# Fitting a Three-Helix Minibinder to an OmpH Family Protein

## The starting design and how it sits

The target is an OmpH family outer membrane protein from Pseudomonadota; the chain shown may be one domain of it. Proteins of this family are best known as periplasmic chaperones that escort outer membrane proteins.

Target sequence: MVSVNIKNILITTTLVLSCLSASAAAKASVAYVDMRTVIEGSKHFAQMQQDMQKTLGPKHQELLAAQKEMESEQETLTKQKAVMASATFKKKQDALSAKQTKLAERERAFQDEVMKMQDASMKKLYSAVKDAAKEIATQKGFDVVLQGEPLYIANNGDITSQVKSLVEKKKI

The binder is a 64-residue minibinder with three helices.

Starting design: MSSSESSRREYERFAREAQRLLLDKSASEEDLERVIEEAKRKGGDSFAAFFAVISVLFLKALLS

Every structure and every change in binding described here is computed, and nothing has been tested at the bench.

The binder lies across two helical stretches of the target, roughly M35 to E71 and E107 to Y126. Helix 1 of the binder runs along the second stretch. Its A15 rests against the target's M115, Q19 touches Q111, V114 and M115 and hydrogen-bonds to Q118, and L23 settles among L63, E107, F110 and Q111. Charged and polar contacts frame this helix: Y11 hydrogen-bonds to D119, R16 forms a salt bridge with D112, and K25, in the loop that follows, forms one with E71.

Helix 3 supplies most of the greasy surface. F50, I54 and F58 reach target residues such as I39, F45 and M48, while F51 leans on M122 and F47 on Y126. Helix 2 contributes little, and its K40 sits near the target's R36, which carries the same positive charge. This design is the first baseline.

## The middle of helix 3

The first variant is F51M + I54L, two swaps between hydrophobic side chains at the centre of helix 3. The predicted effect is neutral, so the baseline stays. In the baseline, F51 touches the target's M122, and M51 still does. I54 spans R36, I39, F45 and M122, whereas L54 keeps only I39. The likely reason for so small a change is that both positions remain hydrophobic and fairly large, though the pair cannot show whether one mutation offsets the other.

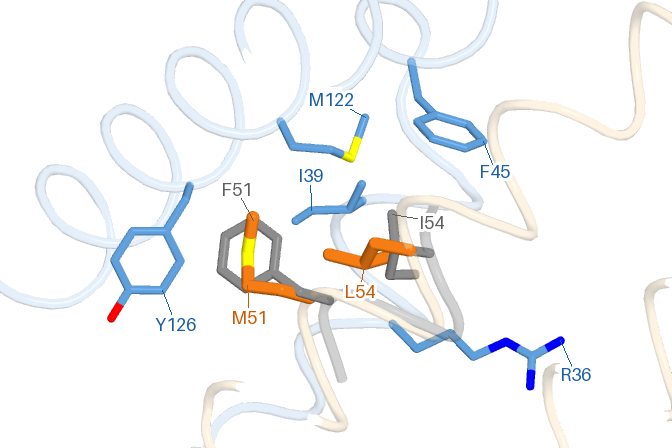
F51M and I54L, with the old side chains in gray, the new ones in orange and the target's R36, I39, F45, M122 and Y126 in blue. Each close-up shows one of several predicted models, with close polar atoms joined by dashes; the text counts only contacts that most of the models share.

## Helix 1 beside M115 and H60

The next variant is A15V + L22N, both on helix 1. It is a far poorer predicted binder, and the baseline stays. A15 is a small residue against the target's M115, and L22 makes a backbone hydrogen bond to H60. With both mutations, the model no longer places the binder reliably, so there are no new contacts to compare. Asparagine puts a polar group where leucine was, and valine adds bulk to a close contact; either could plausibly do harm, and this variant cannot separate them.

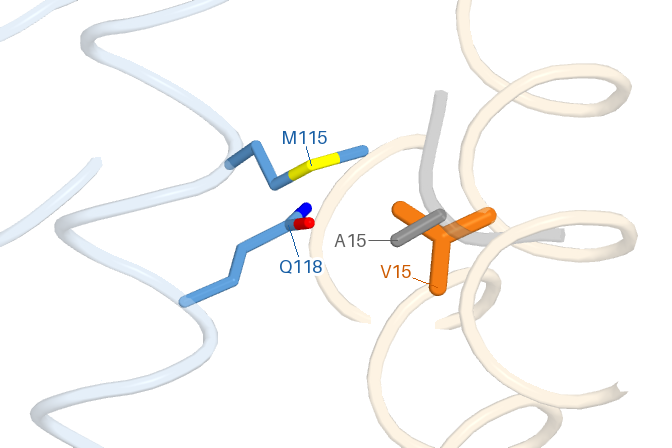
A15V on helix 1, beside the target's M115 and Q118.

## The loop leading into helix 3

D45N + F47P changes the loop before helix 3 and the start of the helix itself. This variant is a better predicted binder and becomes the new baseline. D45 makes a backbone hydrogen bond to the target's Q147 and rests on G148; N45 only grazes G148 and E149. F47 leans on Y126, while P47 has just a light contact with Q147. On contacts alone this looks like a loss, so they do not explain the gain. One possible contribution is that asparagine removes a negative charge close to the target's E149, but the two mutations arrive together and neither can take the credit.

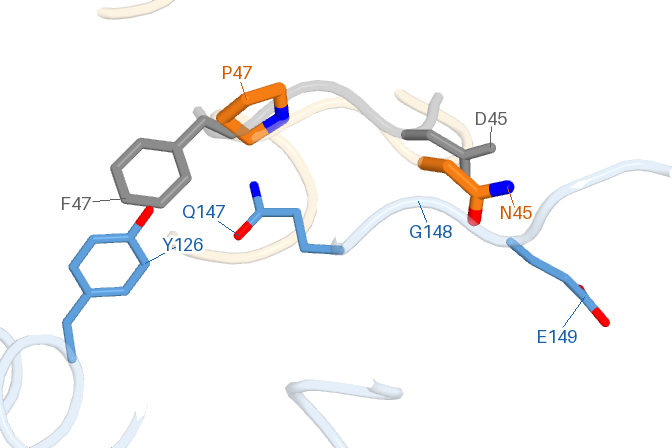
D45N and F47P, near the target's Y126, Q147, G148 and E149.

## The far end of helix 3

L62Y places an aromatic ring with a hydroxyl group near the end of helix 3. The variant is a poorer predicted binder, and the baseline stays. L62 sits against the target's M52 and L56, and its backbone hydrogen-bonds to H60. Y62 turns to Q53 and H60 instead, giving up both hydrophobic neighbours and the backbone bond. The probable reason is that a bulkier, more polar side chain suits this greasy spot less well than leucine does.

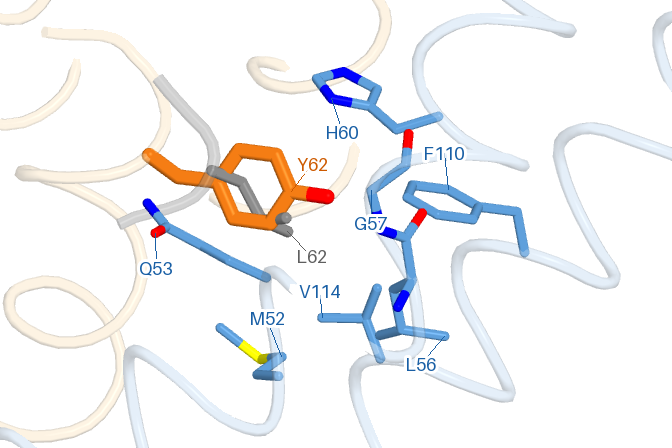
L62Y, with M52, Q53, L56 and H60 among the target residues drawn.

## The face of helix 3 toward E40, F45 and M48

L57K replaces a hydrophobic residue with a positively charged one, further back along helix 3. It is a better predicted binder, and the mutation is carried forward into the new baseline. L57 lies against the target's E40 and makes a backbone hydrogen bond to Q49. K57 keeps both contacts and adds a salt bridge with E40. Opposite charges attract, so this new pairing is the likeliest source of the gain, and here a single mutation isolates it.

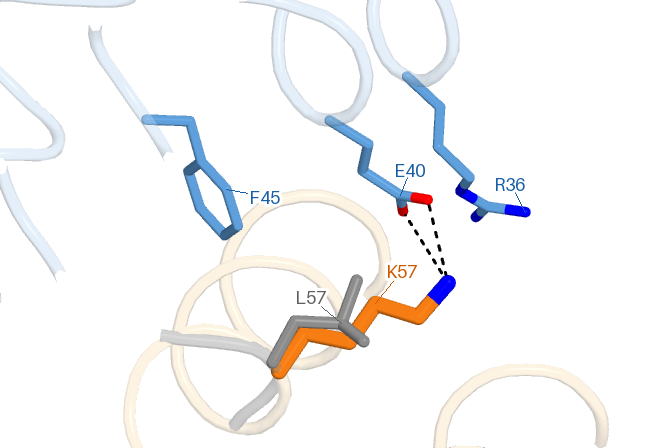
L57K, beside the target's R36, E40 and F45.

F58L trims the neighbouring aromatic residue down to a leucine. The predicted effect is positive, and the variant becomes the baseline. F58 is the busiest side chain on helix 3, touching F45, M48, Q49, M52, Q118, S121 and M122 of the target, with a backbone hydrogen bond to Q49. L58 keeps only F45, M48 and M52. Fewer contacts accompany a better prediction, which suggests that the large ring is crowded here and that a smaller hydrophobic side chain fits more easily. Elsewhere, A15 regains its contact with M115 and Q19 its hydrogen bond to Q118, both of which had dropped out of the earlier baseline.

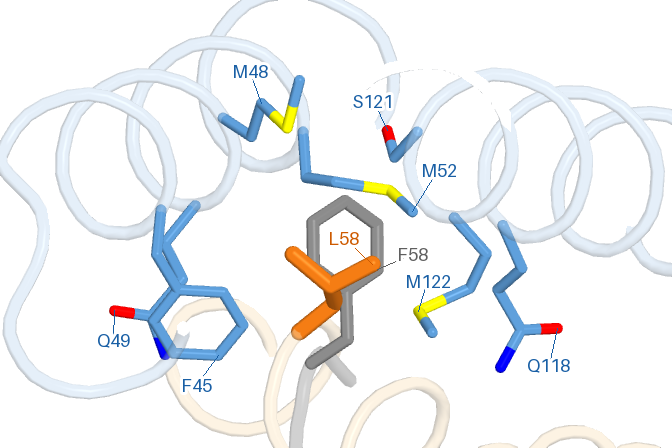
F58L, with the target's F45, M48, Q49, M52, Q118, S121 and M122.

I54L now appears on its own. The predicted effect is neutral, and the baseline stays. I54 touches the target's I39, E40, F45 and M122; L54 keeps all of these but E40. The two side chains have the same size and the same hydrophobic character, which probably accounts for the small difference.

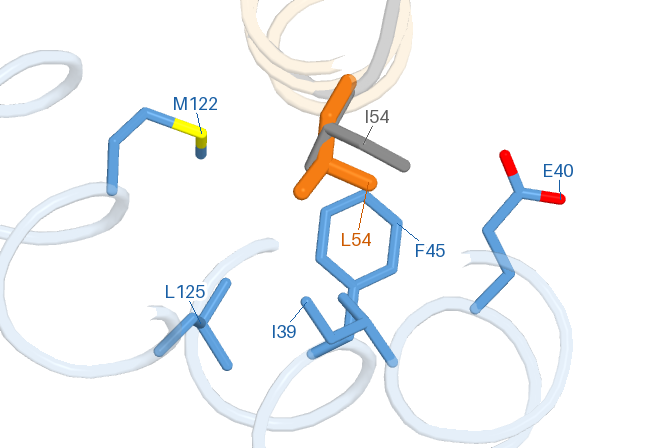
I54L, among the target's I39, E40, F45, M122 and L125.

F50E exchanges an aromatic residue for a negatively charged one, one turn before I54. This variant is predicted to bind about as well as the baseline, which stays. F50 lies on the target's M35, R36 and I39. E50 keeps M35 and R36 but loses I39, and it sits near D34, another negative charge. A repulsion of that kind should cost something; the positive charge of the adjacent R36 may make up for it.

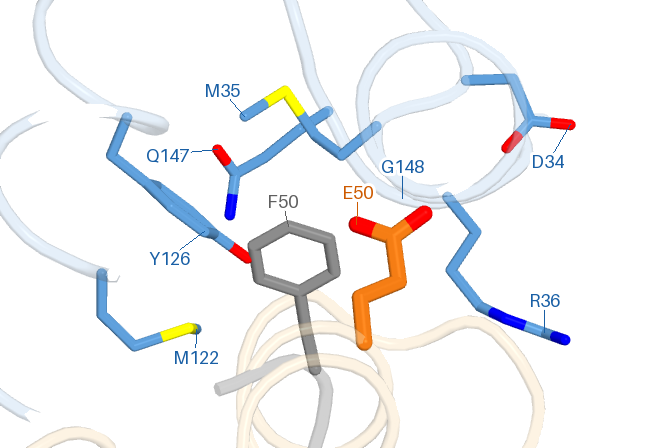
F50E, near the target's D34, M35, R36 and Y126.

## Helix 1 and the loop after it

R20Y swaps a positively charged residue for an aromatic one at the edge of helix 1. It is a poorer predicted binder, and the baseline stays. Both R20 and Y20 make only a glancing contact with the target's Q111, and the shifts elsewhere are mostly small gains along helix 3. The contacts therefore do not explain the loss.

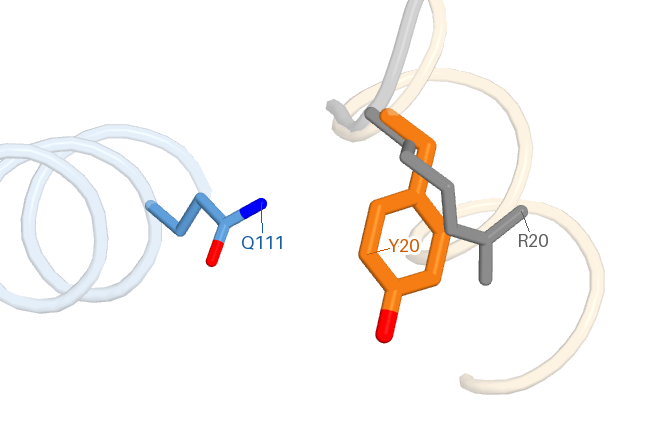
R20Y, beside the target's Q111.

K25M + L63Y alters the loop after helix 1 and the last turn of helix 3. The predicted effect is negative, and the baseline stays. K25 forms a salt bridge with the target's E71 and rests on Q67 and K68. M25 loses the salt bridge and settles among the target's L63, L64, Q67 and E107. At the other site, the binder's own L63 has only a slight contact with the target's H60, and Y63 makes a fuller one. Losing the charge pair with E71 is a plausible cause, but the two mutations are not separated.

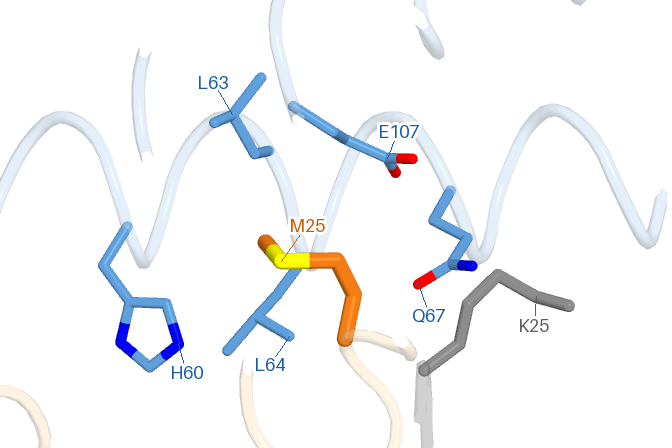
K25M, near the target's H60, L63, L64, Q67 and E107.

## The middle of helix 3, facing M122

F51A cuts an aromatic residue back to a single methyl group. This variant is a better predicted binder and becomes the new baseline. F51 presses on the target's M122 and Y126, whereas A51 scarcely meets either. Meanwhile, Y11 gains contact with M122, L22 with H60 and P47 with Q147. A reasonable inference is that the ring takes up more room than it earns, and that a small residue lets other parts of the binder settle closer.

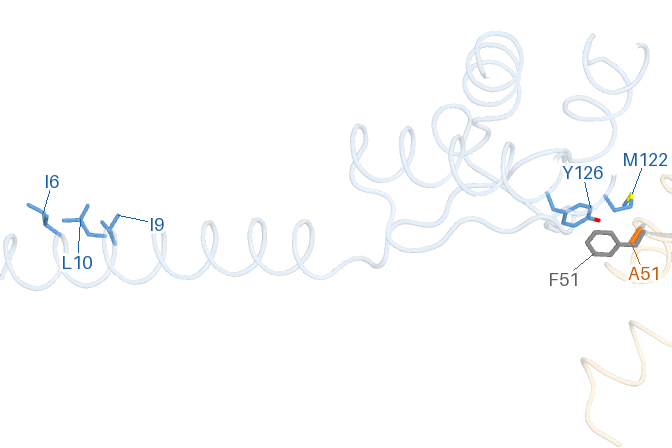
F51A, with the target's M122 and Y126 among the residues drawn.

S55A removes a hydroxyl group from the same helix. The predicted effect is neutral, and the baseline stays. S55 makes a backbone hydrogen bond to the target's Q118 and touches M122, and A55 does both as well. Since that bond comes from the binder's backbone, it does not depend on the serine side chain, which fits the lack of change.

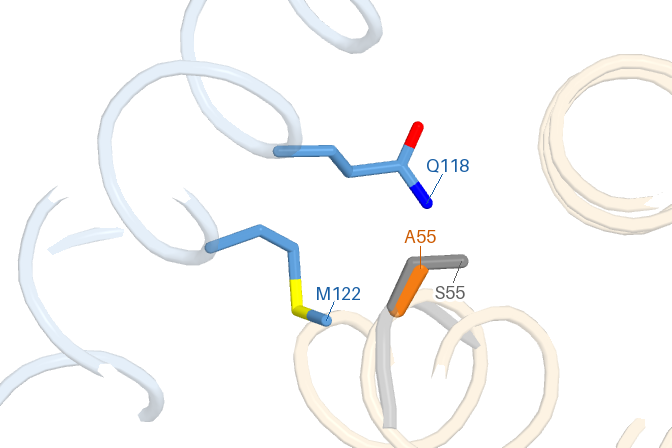
S55A, beside the target's Q118 and M122.

I54L + L58Y joins the familiar leucine swap to an aromatic residue at position 58. It is a poorer predicted binder, and the baseline stays. L54 again loses only E40. Y58 collects more neighbours than L58, adding Q49, M117, Q118 and M122 of the target and a hydrogen bond to S121. Helix 1 pays for this: Y11 loses both D119 and M122, and E12 loses M115. A large ring at 58 may push the binder out of its best position, though the pair leaves the blame shared.

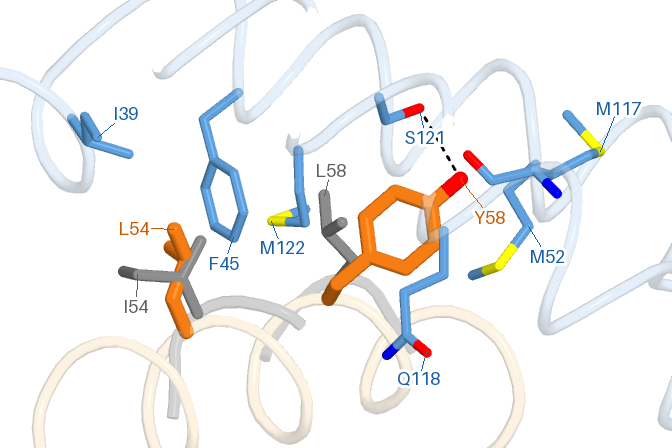
I54L and L58Y, among the target's I39, F45, M52, Q118, S121 and M122.

## Between M115 and M122

A15V returns, this time without a partner. It is a poorer predicted binder, and the baseline stays. A15 sits against the target's M115; V15 loses that contact and only skims Q118. Y11 and E12 also lose their contacts with D119, M122 and M115. Valine is larger than alanine, and the likely reading is that helix 1 lies too close to the target here to accept the extra bulk.

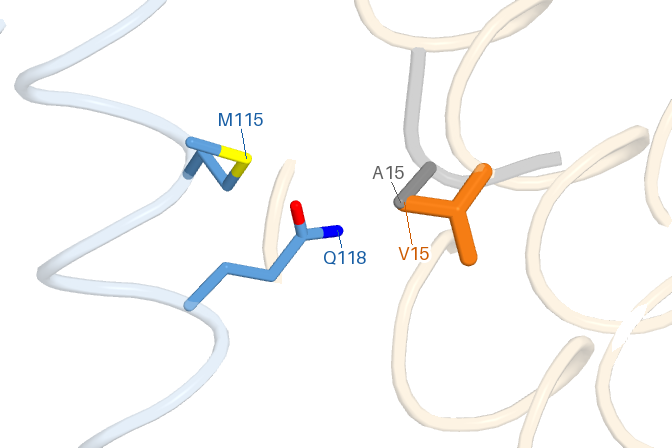
A15V in the current baseline, beside the target's M115 and Q118.

I54L is tried alone once more, now with alanine at position 51. The predicted effect is negative, and the baseline stays. L54 touches the same four target residues as I54, namely I39, E40, F45 and M122. Small losses appear elsewhere, at E12 with M115 and F50 with Y126, but the contacts give no clear reason why this swap costs more here than before.

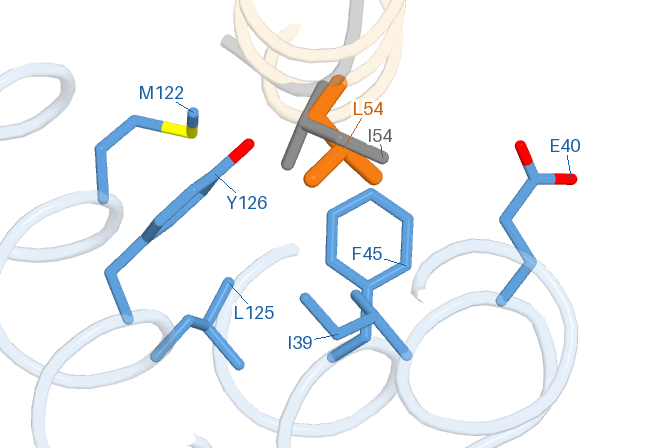
I54L alongside A51, with the target's I39, E40, F45, M122 and Y126.

I54L + S55A combines two mutations already seen. The variant is predicted to match the baseline, which stays. L54 keeps all four neighbours of I54, and A55 keeps the backbone hydrogen bond to Q118 while losing touch with M122. Why the pair is neutral when I54L alone is not remains unexplained by the contacts.

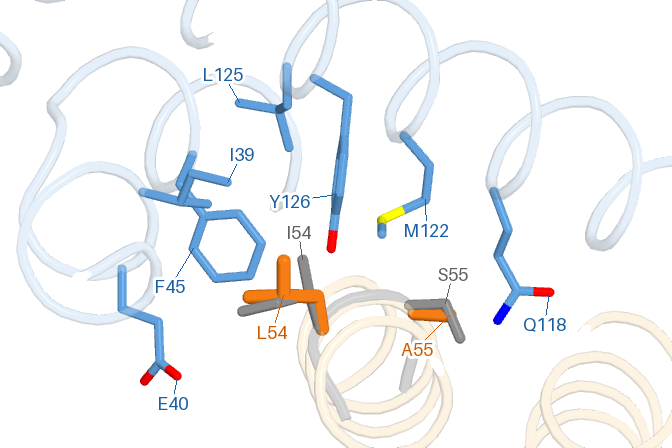
I54L and S55A, near the target's I39, E40, F45, Q118 and M122.

## Q19 and K25 along the second target helix

Q19V + K25P changes a polar residue on helix 1 and the charged residue in the loop after it. It is a poorer predicted binder, and the baseline stays. Q19 touches the target's Q111, V114 and M115 and hydrogen-bonds to Q118; V19 keeps only Q111 and V114. K25 forms its salt bridge with E71, while P25 has just a faint contact with L64 and Q67. Both mutations remove a polar or charged partnership, a likely cause that cannot be divided between them.

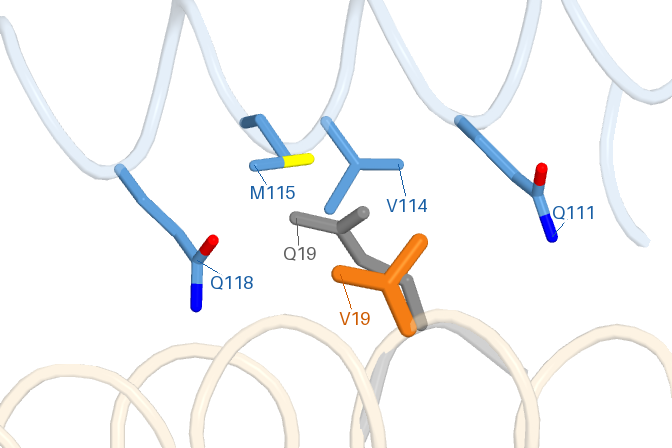
Q19V in the variant that also carries K25P, with the target's Q111, V114, M115 and Q118.

Q19V alone leaves K25 in place. The predicted effect is still negative, and the baseline stays. V19 holds on to Q111, V114 and M115, so what it lacks directly is the hydrogen bond to Q118, which a valine side chain cannot make. That loss is the probable reason, although Y11 and E12 also give up their contacts with the target.

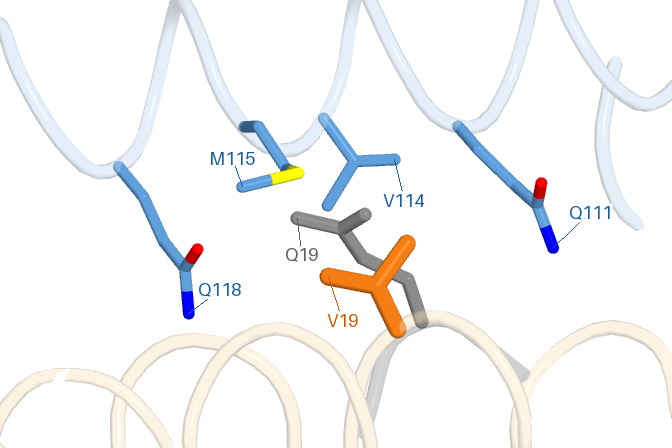
Q19V on its own, with the target's Q111, V114, M115 and Q118.

## The best design

The best design is the baseline that carries D45N, F47P, F51A, L57K and F58L. It is a far better predicted binder than the starting design.

Final design: MSSSESSRREYERFAREAQRLLLDKSASEEDLERVIEEAKRKGGNSPAAFAAVISVKLLKALLS

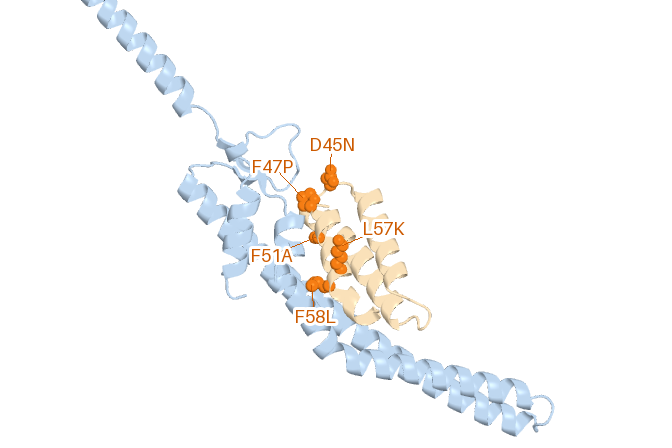
The whole final complex, with the target in pale blue, the binder in pale orange and the side chains that differ from the start as orange spheres.

## What this target wants from a binder

The predictions favor a close-lying helix 1 with polar anchors. Position 15 should stay small, since valine is unfavorable there both alone and in company. Position 19 calls for a side chain that can hydrogen-bond to the target's Q118 while resting on Q111, V114 and M115. A positive charge at 25, opposite E71, looks worth keeping, but it was only ever removed together with another mutation. Arginine is preferred to tyrosine at 20, for reasons the contacts do not show.

On helix 3, the predictions favor hydrophobic side chains of modest size over large rings. Leucine improves on phenylalanine at 58, and alanine improves on it at 51. Leucine is also preferred to tyrosine at 62, near M52 and L56. Isoleucine is the safer choice at 54: leucine ranges from neutral to worse and is never better. Position 55 tolerates serine or alanine, because its bond to Q118 comes from the backbone, and position 50 accepts either phenylalanine or glutamate. The clearest single addition is the lysine at 57, which pairs with the target's E40.

Asparagine at 45 and proline at 47 are favored as a pair, with their separate shares unknown. The things to avoid are extra bulk where helix 1 meets M115, the loss of the partner to Q118, and the assumption that more contacts mean a better binder. At 51 and 58, the smaller side chain touches less of the target and is still predicted to bind better.